Side-chain swaps in a nanobody against FDXACB1

The target is human ferredoxin-fold anticodon-binding domain-containing protein 1 (FDXACB1).

Target sequence: LYPPCYVHDVSFWIDQKKGFDELEFHTVARAVSQDTIISIQFLSRFQHPKTQQVSLCYRLTYQTCDKALTQQQVASMQSQFRKEIQQHLYVIPR

Starting nanobody, numbered sequentially along the chain: QVQLQESGGGLVQPGGSLRLSCAASGFTFSSYAMVWVRQAPEKGLEWVSTINKGGSDTYYADSVKGRFTVSRDNAKNTLYLQMNSLKPEDAAQYYCARQIYTYTYTGSVKTAAMSYQYRGQGTQVTVSS

Predicted structure:
Amino acid sequence: LYPPCYVHDVSFWIDQKKGFDELEFHTVARAVSQDTIISIQFLSRFQHPKTQQVSLCYRLTYQTCDKALTQQQVASMQSQFRKEIQQHLYVIPR
Amino acid sequence: QVQLQESGGGLVQPGGSLRLSCAASGFTFSSYAMVWVRQAPEKGLEWVSTINKGGSDTYYADSVKGRFTVSRDNAKNTLYLQMNSLKPEDAAQYYCARQIYTYTYTGSVKTAAMSYQYRGQGTQVTVSS
Repeated sequence: LYPPCYVHDVSFWIDQKKGFDELEFHTVARAVSQDTIISIQFLSRFQHPKTQQVSLCYRLTYQTCDKALTQQQVASMQSQFRKEIQQHLYVIPR
Repeated sequence: QVQLQESGGGLVQPGGSLRLSCAASGFTFSSYAMVWVRQAPEKGLEWVSTINKGGSDTYYADSVKGRFTVSRDNAKNTLYLQMNSLKPEDAAQYYCARQIYTYTYTGSVKTAAMSYQYRGQGTQVTVSS
């Protein structure tokens, strides 16, 4: 049997002038989570009808092979990840 | 064809320093994030450090934070890892890897999984008193 995994979603508004670098997003996710985010699933794209702002939503799966993650550890990683993408990718978390 | 060649490993005493290099060819080096990983005997691969494609953002495993520094020279297609204050638990074979995507589908849903593309033999770091 595999260790338990945790699933959290993240959504954010992108900076359309700077664009969204999905490869960098994946890099930040793996790095901030100490390499425990093993997959990232694109869920949706929404364009606000009045402002034309675009938001993206992704699903993150946290899992390790050799130690048990707790829900509290994952929540902390998710919180830090939300801060890091704002800083590094110029997105505004929702 | 993607090639990566690690070098700079050796034998050091605890507290010592080494600088690892990774020479890259066969791809546009400046377009990819790069990582350092390591493998100790009878252990799986452990992520050590990541650097984004431009070199402006660096990330470290908690076990090496403050002691290791990753950098890159995109003009020379070379990735570096400066390792200071080495500990016995840092002893391992060190590999560099290119960060790439692997796509999978479940029905109509597309999932992107990142993986590390290894192409070198690694370089051995041994820490002993």

Every structure and change in binding described here is a computed prediction, not a laboratory measurement.

1. The binder's V35, in CDR1, has no steady contact with the target. Would you keep a V35W variant or drop it? Drop it; predicted binding suffers badly. No reliable bound arrangement emerges, so there are no contacts to explain the loss, though tryptophan's double ring may be too bulky for the space.

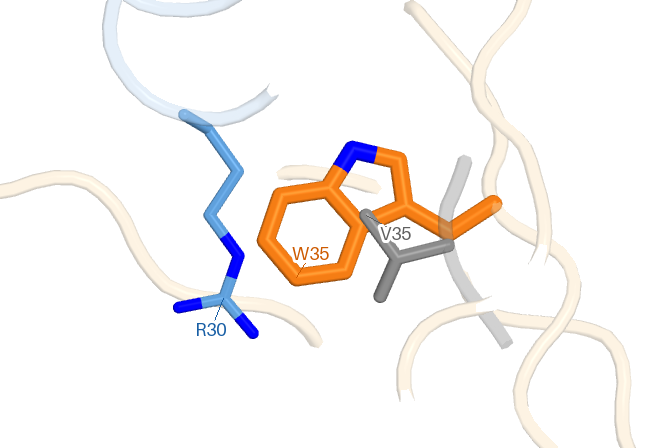
The V35W swap with target R30, showing the old side chain in gray, the new one in orange and the target residue in blue. Throughout, dashed lines are the polar contacts of just the one model drawn; only those that persist from model to model count as bonds in the text.

2. In CDR3, the binder's Y101 rests against target L23 and H26 and hydrogen-bonds to the L23 backbone. Is Y101L good or bad for binding? Neither, by prediction, so tyrosine stays. Leucine gives up that hydrogen bond but lies against target E22, L23 and H26, while binder N52 and Y103 gain hydrogen bonds to target E24 and E22, respectively. The gains and the loss plausibly cancel.

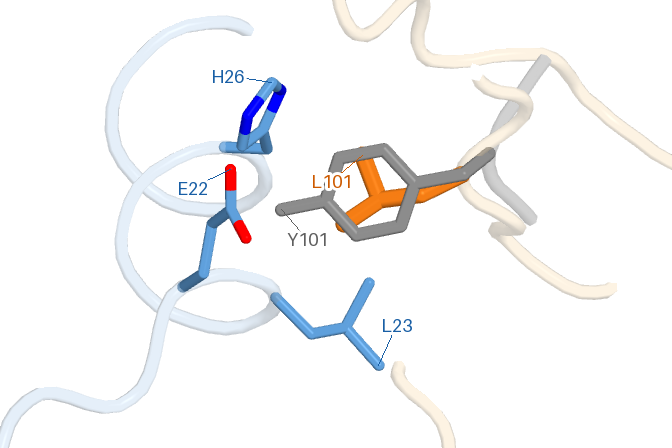
The Y101L swap with target E22, L23 and H26.

3. Return to the binder's V35, which lacks a steady partner. Does V35Y weaken or strengthen the grip on the target? It strengthens the predicted grip, and this variant becomes the best design so far. The tyrosine only grazes target T27. Elsewhere, binder Q99 gains a hydrogen bond to the target's L23 backbone and binder T111 gains one to target Q41, while binder M114 loses its backbone bond to target R30. The benefit may be indirect, with a ring smaller than tryptophan's fitting in and resettling CDR3.

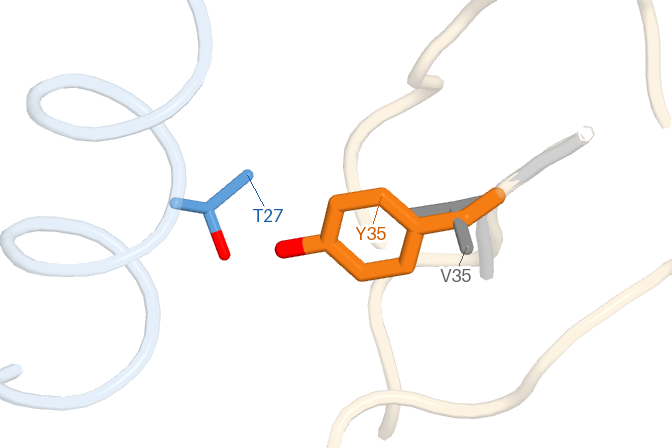
The V35Y swap with target T27.

4. The binder's Y103, in CDR3, leans on H26 in a target helix. Does a Y103Q variant outperform the best design so far? No, it is predicted to bind far worse, and it is set aside. The complex cannot be modelled with confidence. One possible reading is that a flexible amide is a poor substitute for tyrosine against the histidine ring.

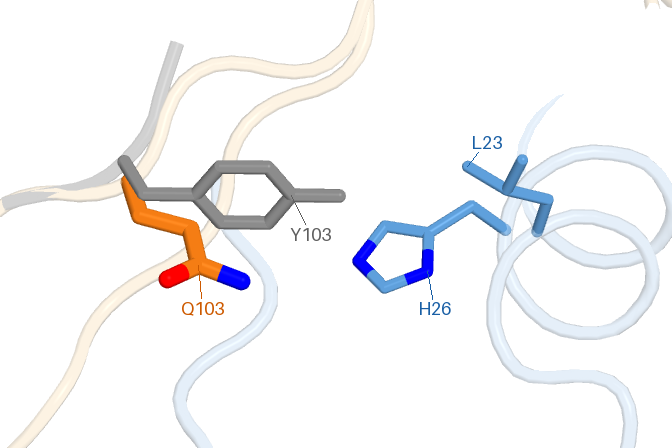
The Y103Q swap with target L23 and H26.

5. Y103F removes only the hydroxyl from the same binder residue, whose partner is target H26. Would you rate it positive, negative or null for affinity? Strongly negative, the prediction says, so Y103 remains. Again no dependable pose appears. Since neither a polar amide nor a bare ring serves, the position seems to need ring and hydroxyl together, although the contact with H26 does not explain the hydroxyl's role.

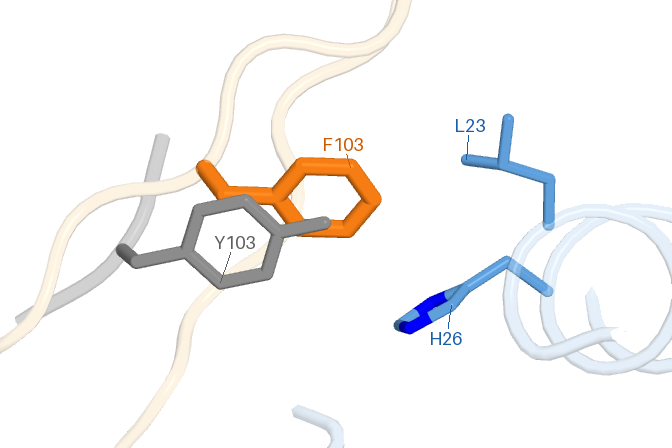
The Y103F swap with target L23 and H26.

6. The binder's N52, in CDR2, hydrogen-bonds to target E24, and its A113, in CDR3, just brushes target I38. Do N52H and A113N together leave binding better or worse? Worse, as modelled, and neither is kept. The histidine still bonds to E24 and also presses against it, while the new asparagine skims target I38 and S39. Binder Y59 gains hydrogen bonds to target E84 and H88, but binder Q99 trades its bonds to target L23 and T27 for contact with R30. That trade may be costly, though the blame cannot be assigned to either swap.

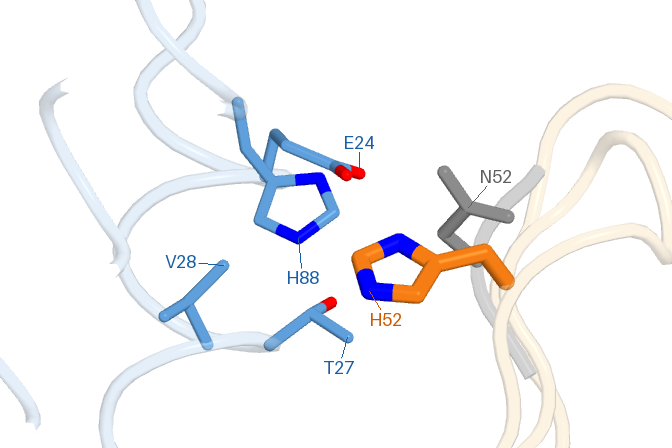
The N52H swap with target E24, T27, V28 and H88.

7. The binder's D57, in CDR2, touches and hydrogen-bonds to target H88, with its negative charge near target E24; binder A113 still brushes target I38. Would you keep or drop a variant with D57I and A113T? Keep it; predicted binding improves, making it the best design so far. Isoleucine rests on H88 without the hydrogen bond, and threonine settles against target S39. Binder Y59 also gains contact with target V28 and V32 and a hydrogen bond to E84. Relief of charge repulsion may help, as may threonine's liking for an extended backbone beside a strand, but the two effects are not separated.

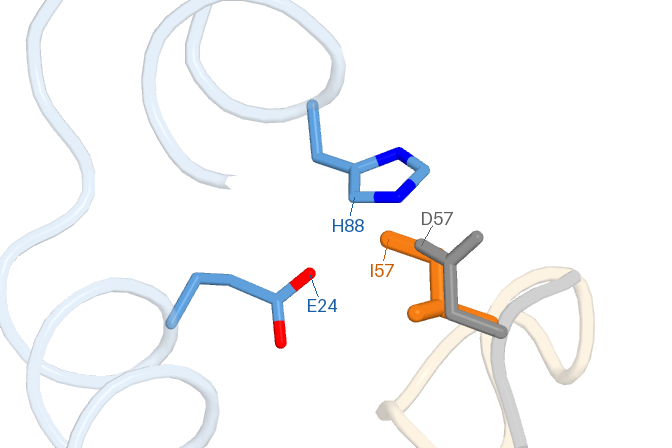
The D57I swap with target E24 and H88.

8. In CDR3, the binder's K110 forms a salt bridge with target E22, lies against target F42 and pairs with the F42 backbone. Good or bad for binding: K110L? Bad, by prediction, so lysine stays. Leucine retains the backbone hydrogen bond but loses both the salt bridge and the packing, and binder Y103 slips off target H26. A short, uncharged side chain probably cannot do either of lysine's jobs.

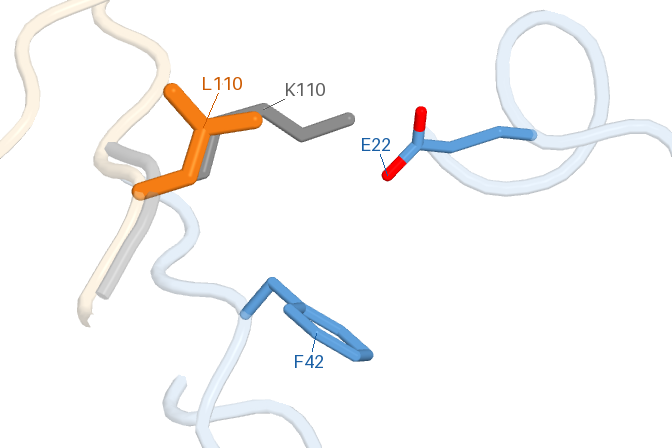
The K110L swap with target E22 and F42.

9. K110N puts a polar amide in place of the binder lysine that meets target E22 and F42. Does it weaken or strengthen the grip? It weakens the modelled grip and is discarded. Only the backbone bond to F42 survives at this position. Binder Y35 gains a hydrogen bond to target T27, but binder N52 loses its bond to target E24. Polarity alone apparently cannot replace reach and positive charge.

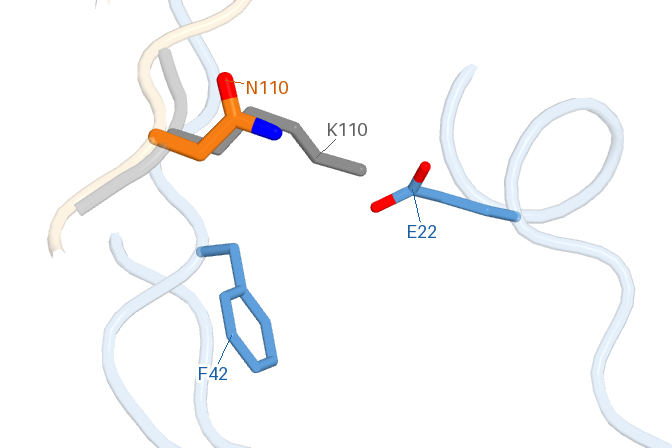
The K110N swap with target E22 and F42.

10. K110F places an aromatic ring where the binder's lysine bridges to target E22 and leans on F42. Does this variant outperform the best design so far? No, its predicted binding falls far short, and it is dropped. Phenylalanine keeps both the packing and the backbone bond with F42, yet the salt bridge is gone, as is binder N52's bond to target E24. Lost charge is common to all three neutral replacements and is the likeliest cause; the rigid ring may add strain of its own.

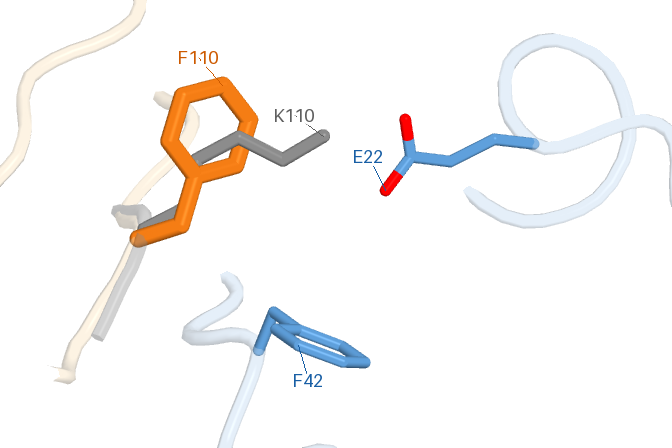
The K110F swap with target E22 and F42.

11. K110R exchanges that binder lysine, with its ties to target E22 and F42, for arginine. Is it positive, negative or null for affinity? Slightly positive, the prediction suggests, and it becomes the best design so far. Arginine preserves the salt bridge, the packing and the backbone bond, although binder Y59 loses touch with target V28. This supports the need for a long, positive side chain. The contacts do not explain the small edge over lysine.

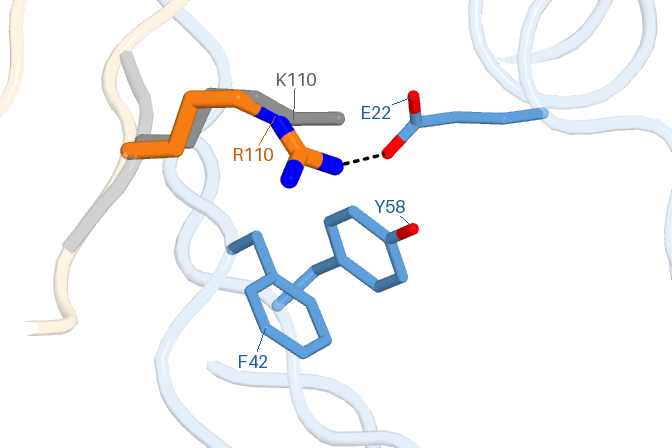
The K110R swap with target E22, F42 and Y58.

12. The binder's Y59, in CDR2, sits against target A31 and V32 and hydrogen-bonds to target E84, all helical residues. Does Y59I leave binding better or worse? Far worse, as computed, so tyrosine is retained. Isoleucine reaches only A31. Despite some new contacts elsewhere, binder A33 and W47 also lose their packing against target T27 and D35, respectively. Tyrosine probably suits this spot because its ring covers a nonpolar patch while its hydroxyl extends to the glutamate.

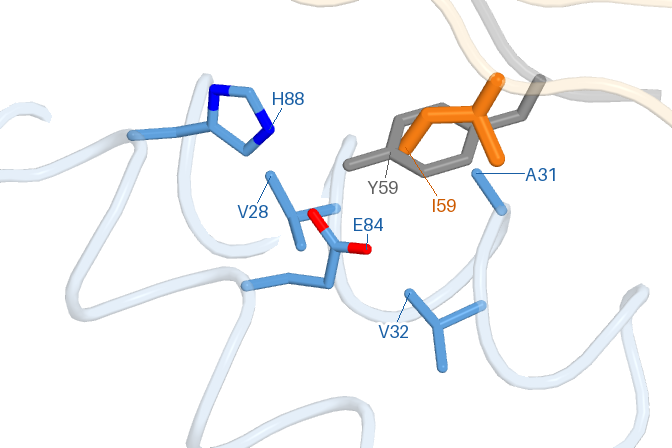
The Y59I swap with target V28, A31, V32, E84 and H88.

13. In CDR3, the binder's A112 pairs backbone to backbone with target I40, and its M114 rests on target R30. Would you keep or drop a variant with A112M and M114Y? Drop it; binding is predicted to suffer. The new methionine holds the backbone bond and touches target H26, while the tyrosine hydrogen-bonds to H26 and lies against H26, R30 and I40. These added contacts do not account for the decline. Crowding around H26 is a possibility, and either swap could be responsible.

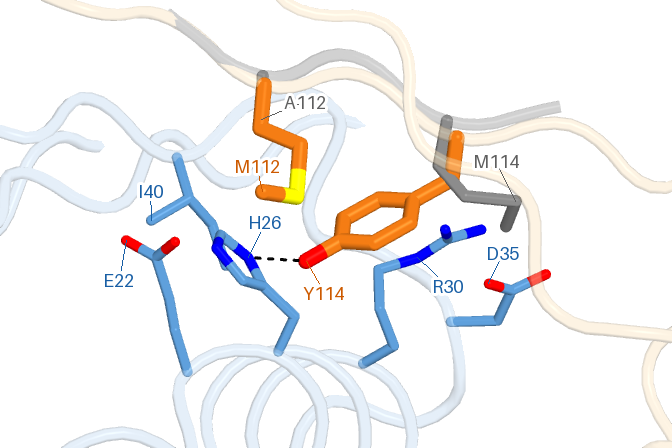
The A112M and M114Y swaps with target E22, H26, R30, D35 and I40.

14. The binder's Q99, in CDR3, now has no steady target contact, and its M114 still rests on target R30. Are Q99D and M114W together good or bad for binding? Good, by prediction, and both are carried forward. Aspartate forms a salt bridge with R30, and tryptophan spreads across target R30, I37, I38, S39 and I40. Binder Y35 and Y101 also gain hydrogen bonds to R30. Surrounding this arginine with an opposite charge and aromatic rings is a likely source of the gain, though neither swap can claim it alone.

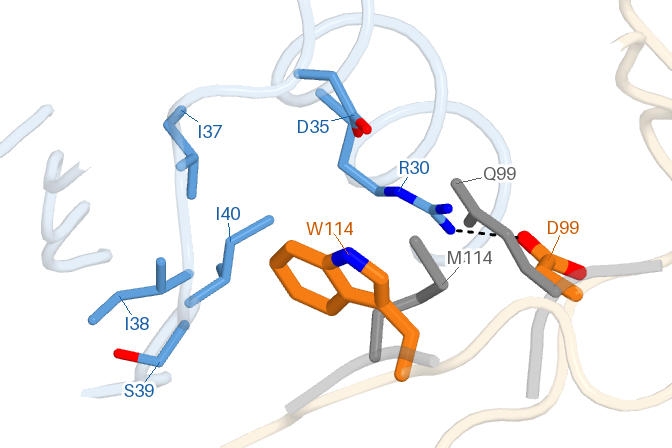
The Q99D and M114W swaps with target R30, D35, I37, I38, S39 and I40.

That variant is the best overall. It carries V35Y, D57I, Q99D, K110R, A113T and M114W, and is predicted to bind far better than the start, with a confidently modelled interface.

Final sequence: QVQLQESGGGLVQPGGSLRLSCAASGFTFSSYAMYWVRQAPEKGLEWVSTINKGGSITYYADSVKGRFTVSRDNAKNTLYLQMNSLKPEDAAQYYCARDIYTYTYTGSVRTATWSYQYRGQGTQVTVSS

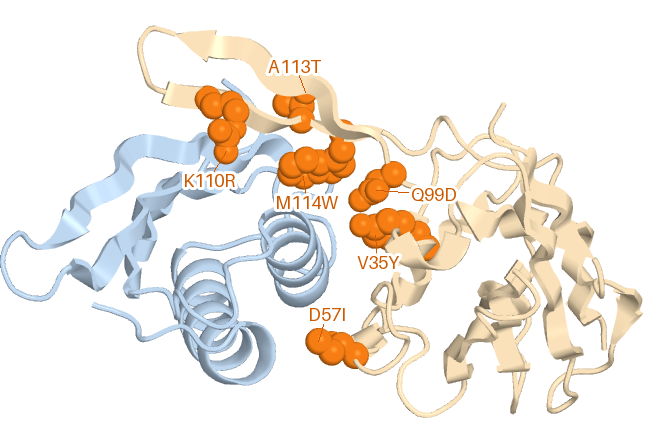
The whole final complex, with the target in pale blue, the binder in pale orange and the side chains that differ from the start as orange spheres.

What, then, does this target want from a binder? The predictions favor matched charges, most clearly a long, positive side chain at binder position 110 facing target E22, with arginine slightly ahead of lysine. They also favor two pairs, each judged only as a pair: binder D99 and W114 around target R30, and binder I57 and T113 against target H88 and S39.

Tyrosine is preferred at binder positions 35, 59 and 103, while 101 tolerates leucine in the starting design. The modelled interface also rests on backbone pairing of binder 110 and 112 with target F42 and I40, on binder K53's salt bridge to target D21, and on the framework's W47 lying against target A31, Q34 and D35, although no swap tests K53 or W47.

The predictions advise against tryptophan at binder position 35, isoleucine at 59, glutamine or phenylalanine at 103, and neutral side chains at 110. They also disfavor N52H with A113N, and A112M with M114Y, even though both combinations add contacts.